Student: What chemical problem does this site pose for an antibody?

Tutor: The target, a carboxymuconolactone decarboxylase family protein from the Terrabacteria group, presents a largely helical surface where aromatic and aliphatic side chains lie beside charged ones. A binder has to accommodate both greasy and polar groups. All the structures and binding effects we discuss are predictions, and none has been measured.

Student: Here is the target sequence: MTDKTRSIVTISSLISGGNLEQLDHHLQFAKQNGVTKEEVADIITHLAFYVGWPKAWSAFNKAKDIWK

And here is the starting antibody Fv, numbered sequentially along each chain: VH: QVQLVQSGPEVKKPGASVKVSCKASGYTSTRLFISWVRQAPGQGLEWLGWIDLGDGGANYAQKFQGRVTMTTDTSTSTASMELRSLRSDDTAVYYCARINLNVSLDEDTMDGPHLDPWGQGTLVTVSS VL: DIQMTQSPVSLSASVGDRVTITCRASQSILSALNWYQQKPGRAPKLLIYYTSKLHTGGPSRFSGRGSETEFSLTISSLQPEDFATYYCQQQYDTPATFGQGTKLEIK

Here is the predicted structure of the unmutated complex.
Amino acid sequence: MTDKTRSIVTISSLISGGNLEQLDHHLQFAKQNGVTKEEVADIITHLAFYVGWPKAWSAFNKAKDIWK
Amino acid sequence: QVQLVQSGPEVKKPGASVKVSCKASGYTSTRLFISWVRQAPGQGLEWLGWIDLGDGGANYAQKFQGRVTMTTDTSTSTASMELRSLRSDDTAVYYCARINLNVSLDEDTMDGPHLDPWGQGTLVTVSS
Amino acid sequence: DIQMTQSPVSLSASVGDRVTITCRASQSILSALNWYQQKPGRAPKLLIYYTSKLHTGGPSRFSGRGSETEFSLTISSLQPEDFATYYCQQQYDTPATFGQGTKLEIK
Repeated sequence: MTDKTRSIVTISSLISGGNLEQLDHHLQFAKQNGVTKEEVADIITHLAFYVGWPKAWSAFNKAKDIWK
Repeated sequence: QVQLVQSGPEVKKPGASVKVSCKASGYTSTRLFISWVRQAPGQGLEWLGWIDLGDGGANYAQKFQGRVTMTTDTSTSTASMELRSLRSDDTAVYYCARINLNVSLDEDTMDGPHLDPWGQGTLVTVSS
Repeated sequence: DIQMTQSPVSLSASVGDRVTITCRASQSILSALNWYQQKPGRAPKLLIYYTSKLHTGGPSRFSGRGSETEFSLTISSLQPEDFATYYCQQQYDTPATFGQGTKLEIK
């Protein structure tokens, strides 16, 4: 599993569990490991259907600051 | 743009099953989520669940869990909903609708999900 | 489940009137509230999404506002084609739920 793929799995788990305390750190790691702005938007969009709007919206607000 | 065309009306007896199909066209196919909603005569709208046309992942309303199955056929871009153990109060018009969700980091927007377009509806009549 | 309650259930009005329909959520849905218009024998049609965003091609006489639990749809000057049933809908959480509808009739 690549570092990029591990980061995608980690942020998806944190978003799904609502663990916002760790999410900021791991979103930054995901960016460093090559997750693009378009990719993180797609991840959040997909997750919204499975984890619900509130968790996806919280993740979006963190991601927009990191990928600005 | 996106168009949703549903299968024709059905008449069923109590205890039977019905399968309603919804064919999608005019979309780019990376994300196509289809919601199923029904409306009994003279009544409001009731959500049954949704399905991801891309991978077949589905989520059902708890009221219908165990009676509803949603499936996809990606070769024909078709979502289907099967409702089993039909009762007379399942008589309704069944709609499919595309779920839209706009996420843009560049525009700093994440709008709530909404249904557009809708299929034309499929009347299912359950009578003895 | 998040319950959506519309008021009034039905309303009689004349062409040219200003009309407001309200929708209350049983818990906060932030701004994740949609409005649909449905004419008899037809599928519902998206009118407003995300509380206040008018769907492309929709008439500017329709506006939406609100947040959290209290929302409204306003028609500034009724036209003959606006006599229909209006539904609010939340898609904040599963299951997605609709208000019971407000039937707008000619007085």

The best design so far serves as the template. How does the first candidate fare, with VH F33Y and VL Y92V?

Tutor: It is expected to bind about as well as the start, which remains the template. In CDR-H1, Tyr33 keeps the contact with target Phe49 and adds a hydrogen bond to target His46. In CDR-L3, Val92 gives up target Pro54 but still meets target Trp53, now with a hydrogen bond between backbones. Gains and losses may cancel.

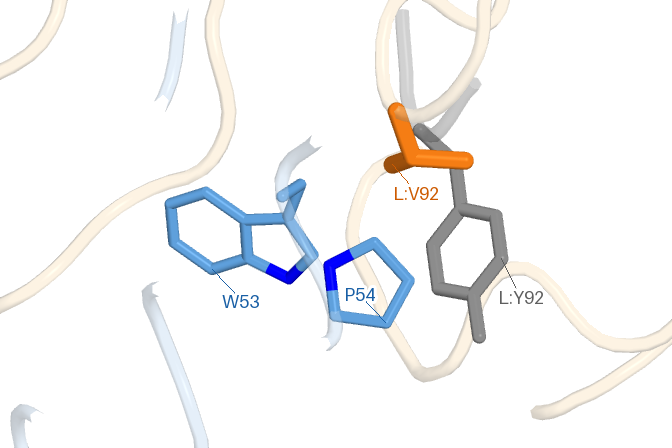
VL Y92V near target Trp53 and Pro54, with the old side chain gray, the new one orange and target residues blue. The close-ups each come from a single predicted structure, whose polar contacts are dashed; the text counts only contacts that most of the models share.

Student: What about VH T109D with VL Y92R?

Tutor: This is expected to be a weaker binder. VH position 109, in CDR-H3, only grazes target Phe60 with either side chain. VL Arg92 retains target Pro54 but loses Trp53. Both edits put charge near nonpolar rings, and either could be responsible.

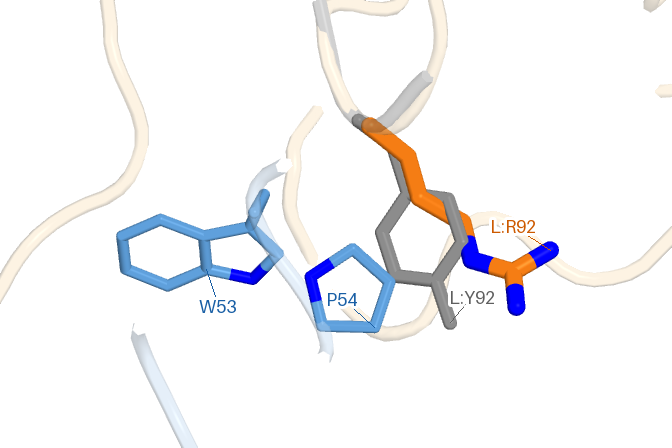
VL Y92R beside target Trp53 and Pro54.

Student: And VH D106N with D111S, both in CDR-H3?

Tutor: Again we expect a weaker binder. The salt bridge from VH Asp106 to target Lys37 becomes a hydrogen bond, and Ser111 loses the faint touch that aspartate had with target Trp53. VH Met110 also leaves target Ile44, and VL Tyr92 leaves Trp53, so the cost may extend beyond the charge pair.

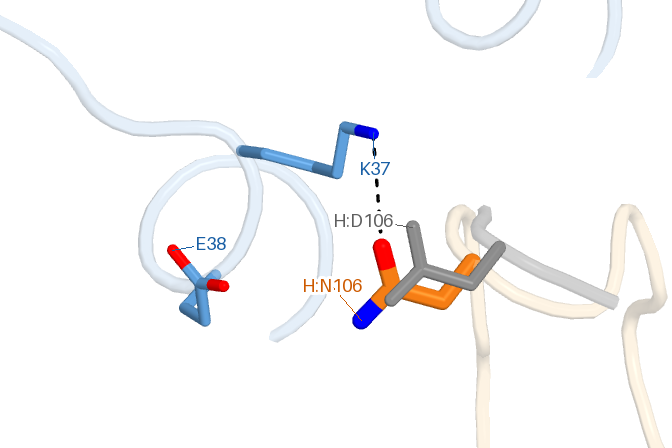
VH D106N with target Lys37 and Glu38.

Student: Suppose we combine VH L105A and VL Y92W.

Tutor: A weaker binder is expected. VH Leu105 in CDR-H3 spans target Lys37, Phe60, Ala63 and Lys64, whereas alanine keeps only Lys37, adding a backbone hydrogen bond. VH Asp106 loses its salt bridge, and VH Asp108 switches from Lys64 to Lys37. Since VL Trp92 keeps the tyrosine's partners, the shortened leucine is the likelier cause, though it isn't tested alone.

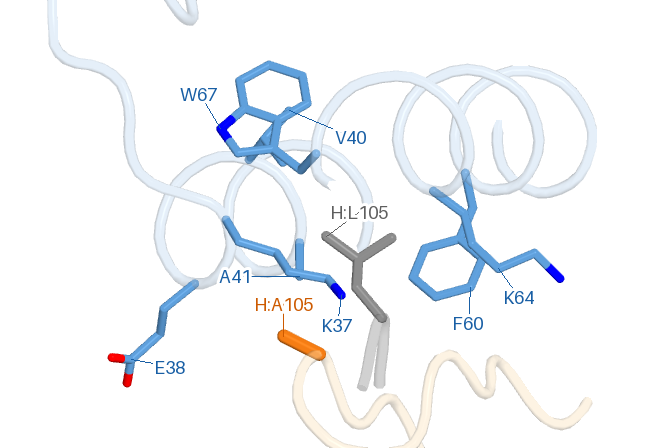
VH L105A among target residues including Lys37, Phe60 and Lys64.

Student: What happens with VH R31I and I99T?

Tutor: That is expected to be a stronger binder, and it becomes the template. In CDR-H1, arginine hardly reaches target Asp42 and Thr45, while the compact, branched Ile31 rests against both. Thr99 in CDR-H3 keeps target Phe49, and VH Phe33 gains target Tyr50. Closer packing may explain the gain, but the edits share the credit.

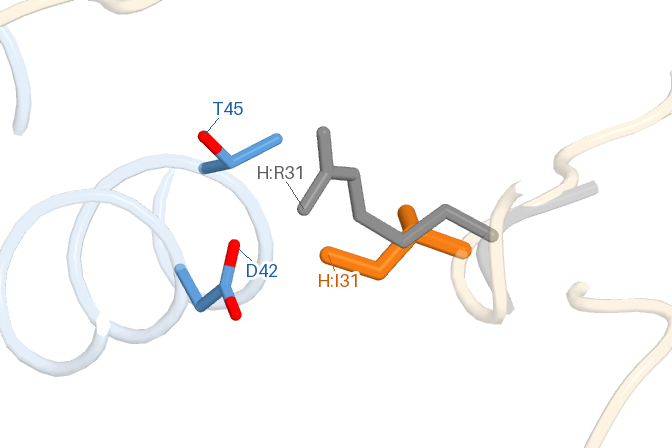
VH R31I next to target Asp42 and Thr45.

Student: How about VH W50T with M110R?

Tutor: Expect a much weaker binder. Threonine in CDR-H2 still touches target Phe49, but VH Phe33, Thr99 and Leu101 lose aromatic contacts. In CDR-H3, Met110 lies against target Ile44, Ala56, Trp57 and Phe60. Arginine keeps only Trp57 and, despite a hydrogen bond to target Asn61, brings positive charge close to target Lys64. Both edits plausibly spoil nonpolar packing.

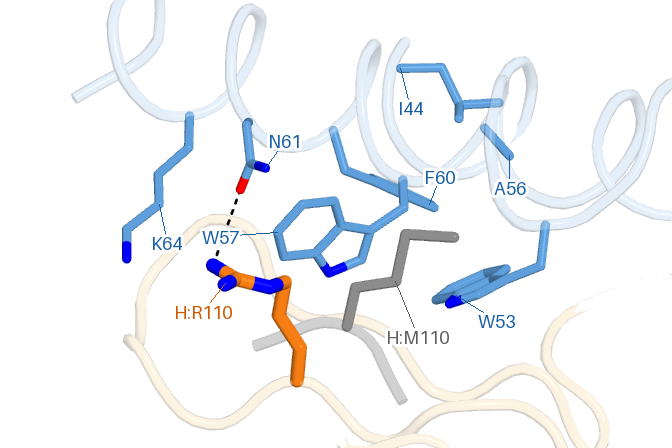
VH M110R with target residues including Ile44, Trp57, Phe60, Asn61 and Lys64.

Student: What does VH A58T do alone?

Tutor: It is expected to give a stronger binder and joins the template. Neither alanine nor threonine at this CDR-H2 position has a lasting contact with the target, so the contacts don't explain the improvement.

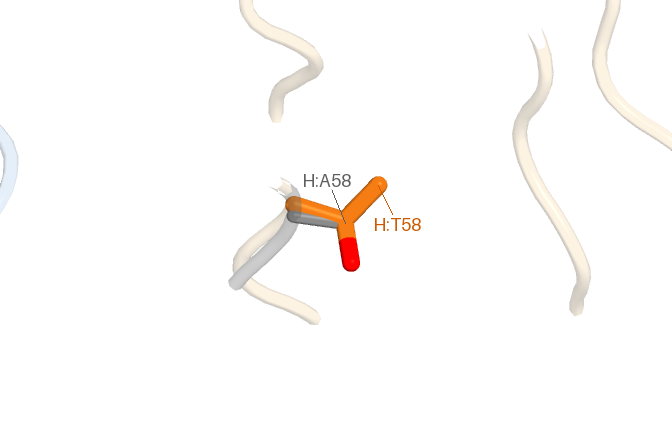
VH A58T, with no target residue near enough to be drawn.

Student: And VH D52Y with D108S?

Tutor: The expectation is a far weaker binder. In CDR-H2, Asp52 hydrogen-bonds to target Tyr50, and the bulkier tyrosine trades that for packing against target His46. In CDR-H3, Ser108 gives up the salt bridge to target Lys64 and merely brushes Phe60. VH Ile31 loses target Thr45 too. Either lost polar interaction could matter.

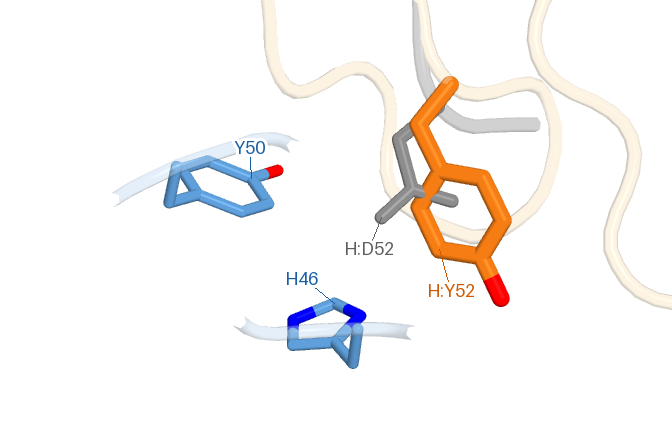
VH D52Y near target His46 and Tyr50.

Student: What of VH T109I?

Tutor: Binding is expected to stay about the same, so the template keeps threonine. Isoleucine skims target Phe60 just as threonine does. Extra hydrophobicity seems to offer little where the side chain scarcely reaches the target.

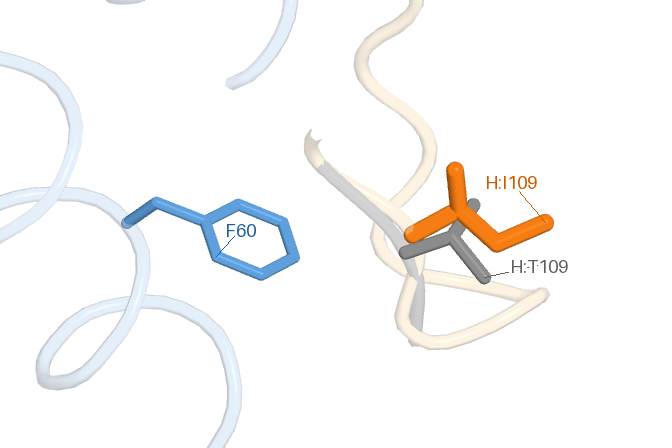
VH T109I beside target Phe60.

Student: How does VH D108E fare with VL L30G?

Tutor: It is expected to be a weaker binder. The longer Glu108 keeps the charge but not the salt bridge, only grazing target Phe60, Lys64 and Lys68. Glycine in CDR-L1 removes the leucine's contact with target Trp53. VH Asp52 and Asp55 also lose their hydrogen bonds to target Tyr50, so there are several possible causes.

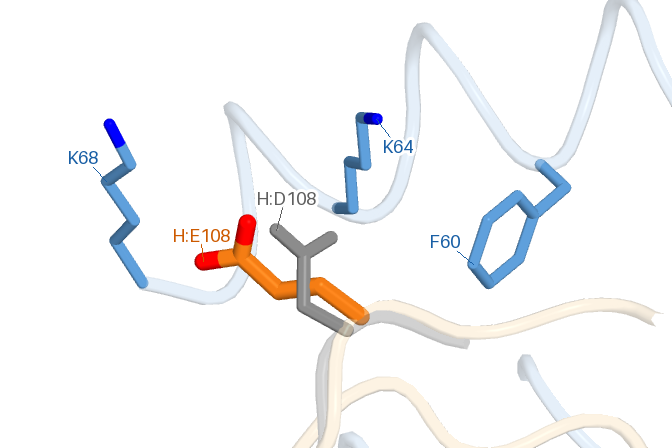
VH D108E with target Phe60, Lys64 and Lys68.

Student: Take VH T99M with L101A.

Tutor: We expect a much weaker binder. Met99 still meets target Phe49, but Leu101 in CDR-H3 covers target Thr45, Phe49 and Trp53, and alanine is too short to do more than brush the first two. Trp53 also loses VL Leu30, VL Tyr92 and a backbone hydrogen bond from VH Asp111. Methionine apparently cannot make up for the missing leucine, and may add trouble of its own.

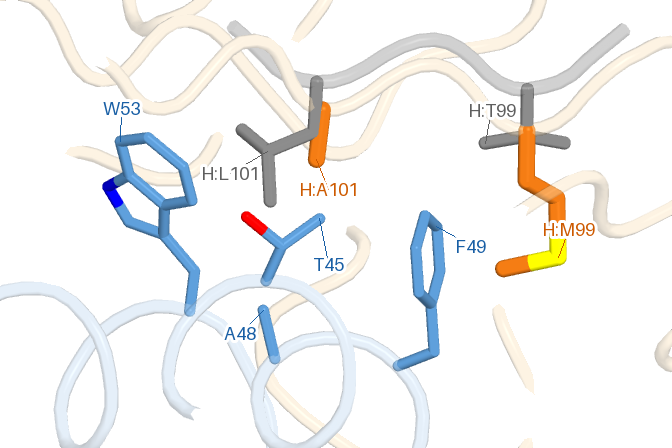
VH L101A and T99M near target Thr45, Ala48, Phe49 and Trp53.

Student: What about VH G112L?

Tutor: That is expected to be a weaker binder. Leucine does press against target Trp53, which this CDR-H3 glycine hardly touches, but the backbone hydrogen bond from neighbouring VH Asp111 disappears. Glycine may allow a loop shape that matters more than the added contact.

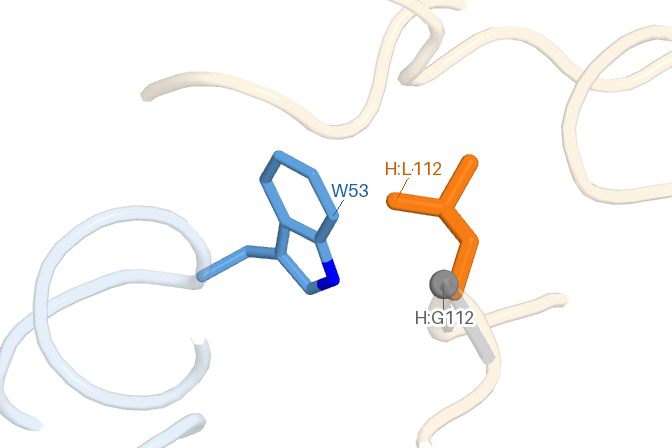
VH G112L next to target Trp53.

Student: And VH W50L with VL Y92W?

Tutor: A far weaker binder is expected. VH Trp50 touches target Phe49 and Tyr50, while leucine reaches only Phe49, and VH Phe33 loses Tyr50 as well. VL Trp92 retains target Trp53 and Pro54, yet VL Leu30 and VH Asp111 lose their contacts with Trp53. Either edit could be unsettling the aromatic surface.

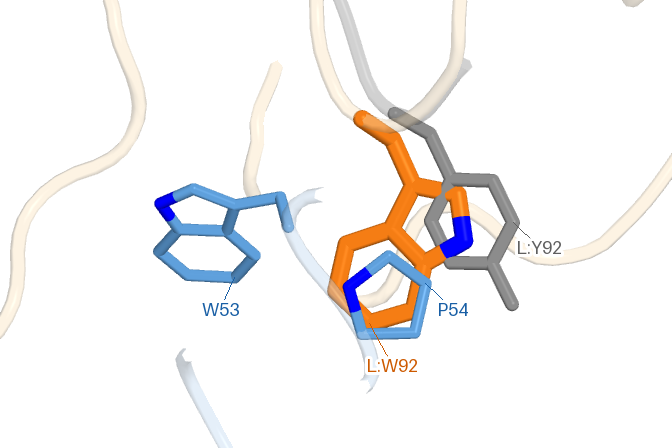
VL Y92W beside target Trp53 and Pro54.

Student: What does VH M110Q do?

Tutor: It is expected to make a much weaker binder. Glutamine is about methionine's length but ends in a polar amide. It keeps target Trp53 and Phe60 while losing Ile44, Ala56 and Trp57, and new backbone hydrogen bonds from VH Glu107 and Asp108 to target Lys64 don't compensate. As with arginine, a polar tip seems ill suited to this greasy patch.

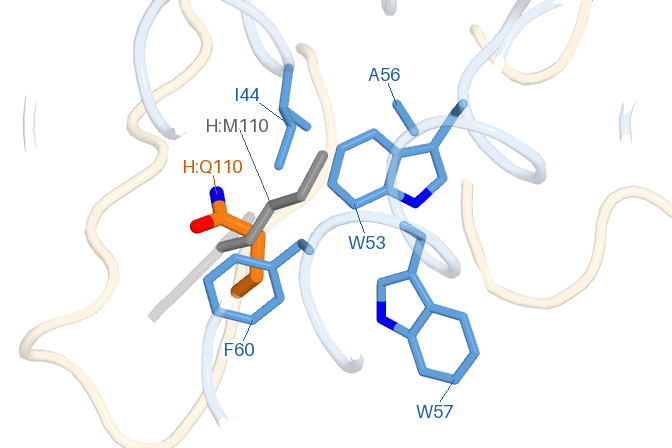
VH M110Q among target Ile44, Trp53, Ala56, Trp57 and Phe60.

Student: How about VH W50M?

Tutor: Expect a weaker binder. Methionine holds target Phe49 but not Tyr50, and VH Asp106 ends up near the like charge of target Glu38. This isolated edit suggests that the broad indole ring is valuable, in keeping with the threonine and leucine candidates.

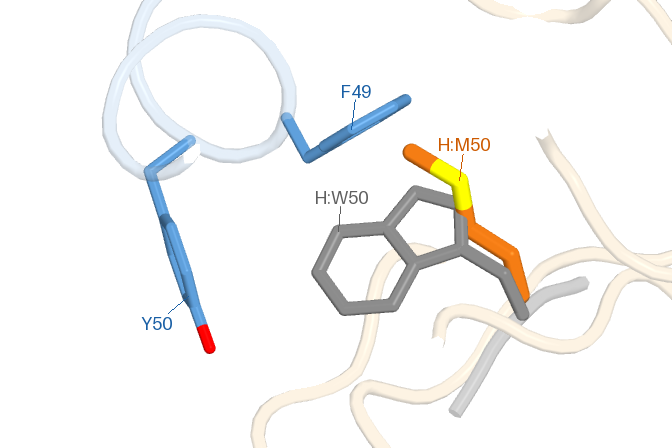
VH W50M with target Phe49 and Tyr50.

Student: What happens with VH L53F and D108N?

Tutor: This is expected to be a stronger binder, and both edits enter the template. Position 53 in CDR-H2 has no stable target contact before or after. Asn108 lies against target Lys64 in place of the salt bridge, and VH Asp52 gains packing with target Tyr50. The salt bridge thus seems dispensable here, though we can't say which edit helps.

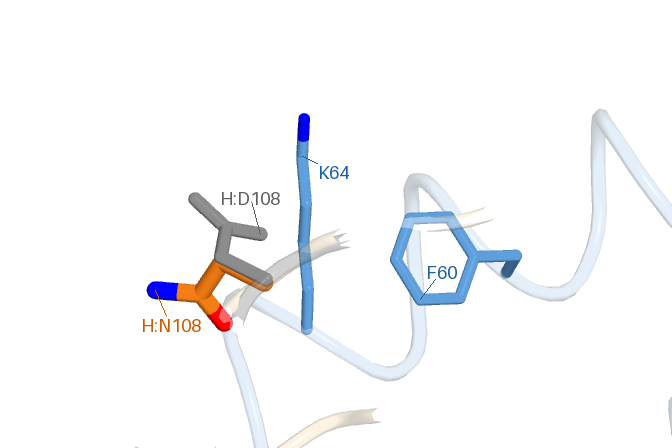
VH D108N near target Phe60 and Lys64.

Student: And VH S104D with D111E?

Tutor: We expect a far weaker binder. In CDR-H3, position 104 grazes target Phe60 either way, but now carries a charge. Glu111 loses the backbone hydrogen bond to target Trp53. VL Ala32 also leaves Trp53, and VH Val103 leaves target Ile44, suggesting that the loop sits differently.

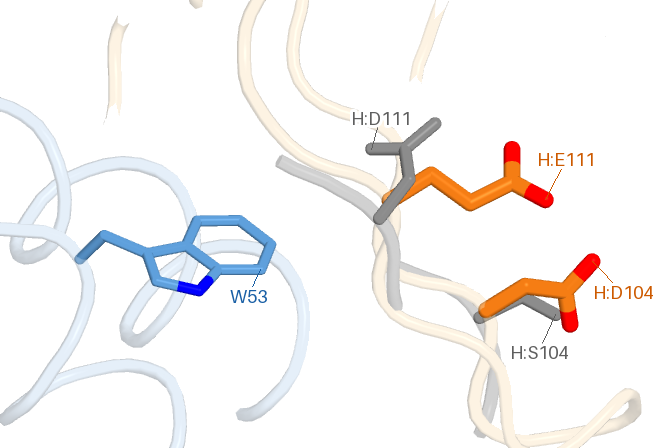
VH D111E and S104D, shown with target Trp53.

Student: What about VH M110A?

Tutor: It is expected to be a weaker binder. Alanine keeps target Trp53 and Phe60 but cannot reach Ile44, Ala56 or Trp57, and the backbone hydrogen bond from VH Asp111 goes. The drop is smaller than with glutamine, albeit from a different template, so underfilling this patch may cost less than making it polar.

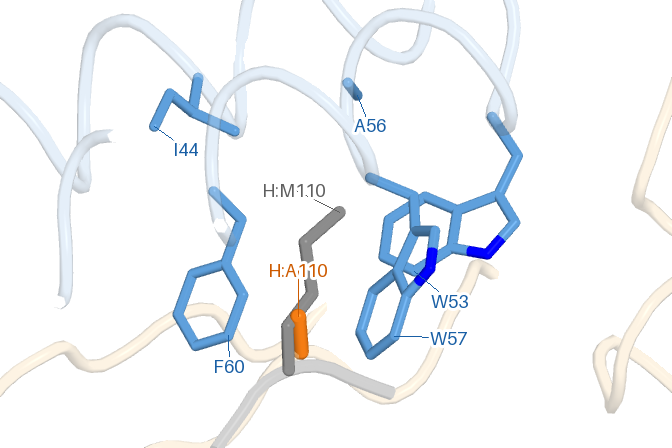
VH M110A among target Ile44, Trp53, Ala56, Trp57 and Phe60.

Student: Which design comes out best overall?

Tutor: The one carrying VH R31I, L53F, A58T, I99T and D108N, with VL unchanged. It is expected to be a much stronger binder than the start, and its interface is predicted with confidence.

Its sequence is: VH: QVQLVQSGPEVKKPGASVKVSCKASGYTSTILFISWVRQAPGQGLEWLGWIDFGDGGTNYAQKFQGRVTMTTDTSTSTASMELRSLRSDDTAVYYCARTNLNVSLDENTMDGPHLDPWGQGTLVTVSS VL: DIQMTQSPVSLSASVGDRVTITCRASQSILSALNWYQQKPGRAPKLLIYYTSKLHTGGPSRFSGRGSETEFSLTISSLQPEDFATYYCQQQYDTPATFGQGTKLEIK

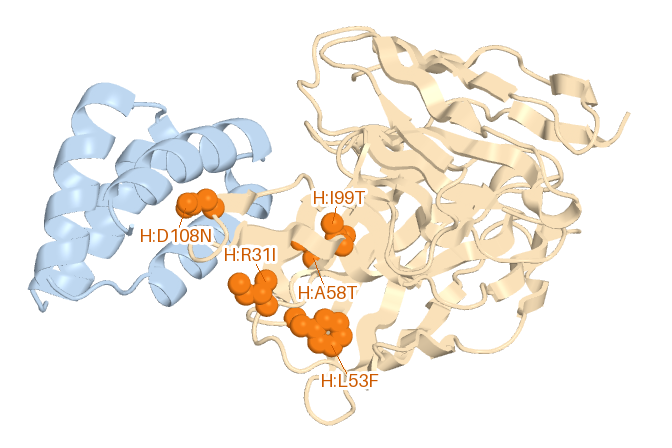
The final complex, with the target pale blue, the binder pale orange and side chains that differ from the start as orange spheres.

Student: So what does this target want from a binder?

Tutor: The predictions favor broad nonpolar coverage, especially from CDR-H3. The clearest cases are the long, nonpolar VH Met110 against target Ile44, Trp53, Ala56, Trp57 and Phe60, and the large aromatic VH Trp50, alongside Phe33, against target Phe49 and Tyr50. Aliphatic side chains at VH 31, 101, 103 and 105 extend that coverage, while VH Pro113 and VL Leu30, Ala32, Tyr50 and Tyr92 surround target Trp53.

The favored polar contacts join VH Asp52 and Asp55 to target Tyr50, VH Asp106 to target Lys37, and VH Asp111, through a backbone hydrogen bond, to target Trp53. Neutral asparagine serves at VH 108. The predictions favor keeping VH Thr58 too, for reasons the contacts don't reveal.

They weigh against polar or short side chains at VH 110, smaller ones at VH 50 and bulk in place of VH Gly112. Shortening VH Leu101 or Leu105 also looks unfavorable, although that evidence comes only from paired edits.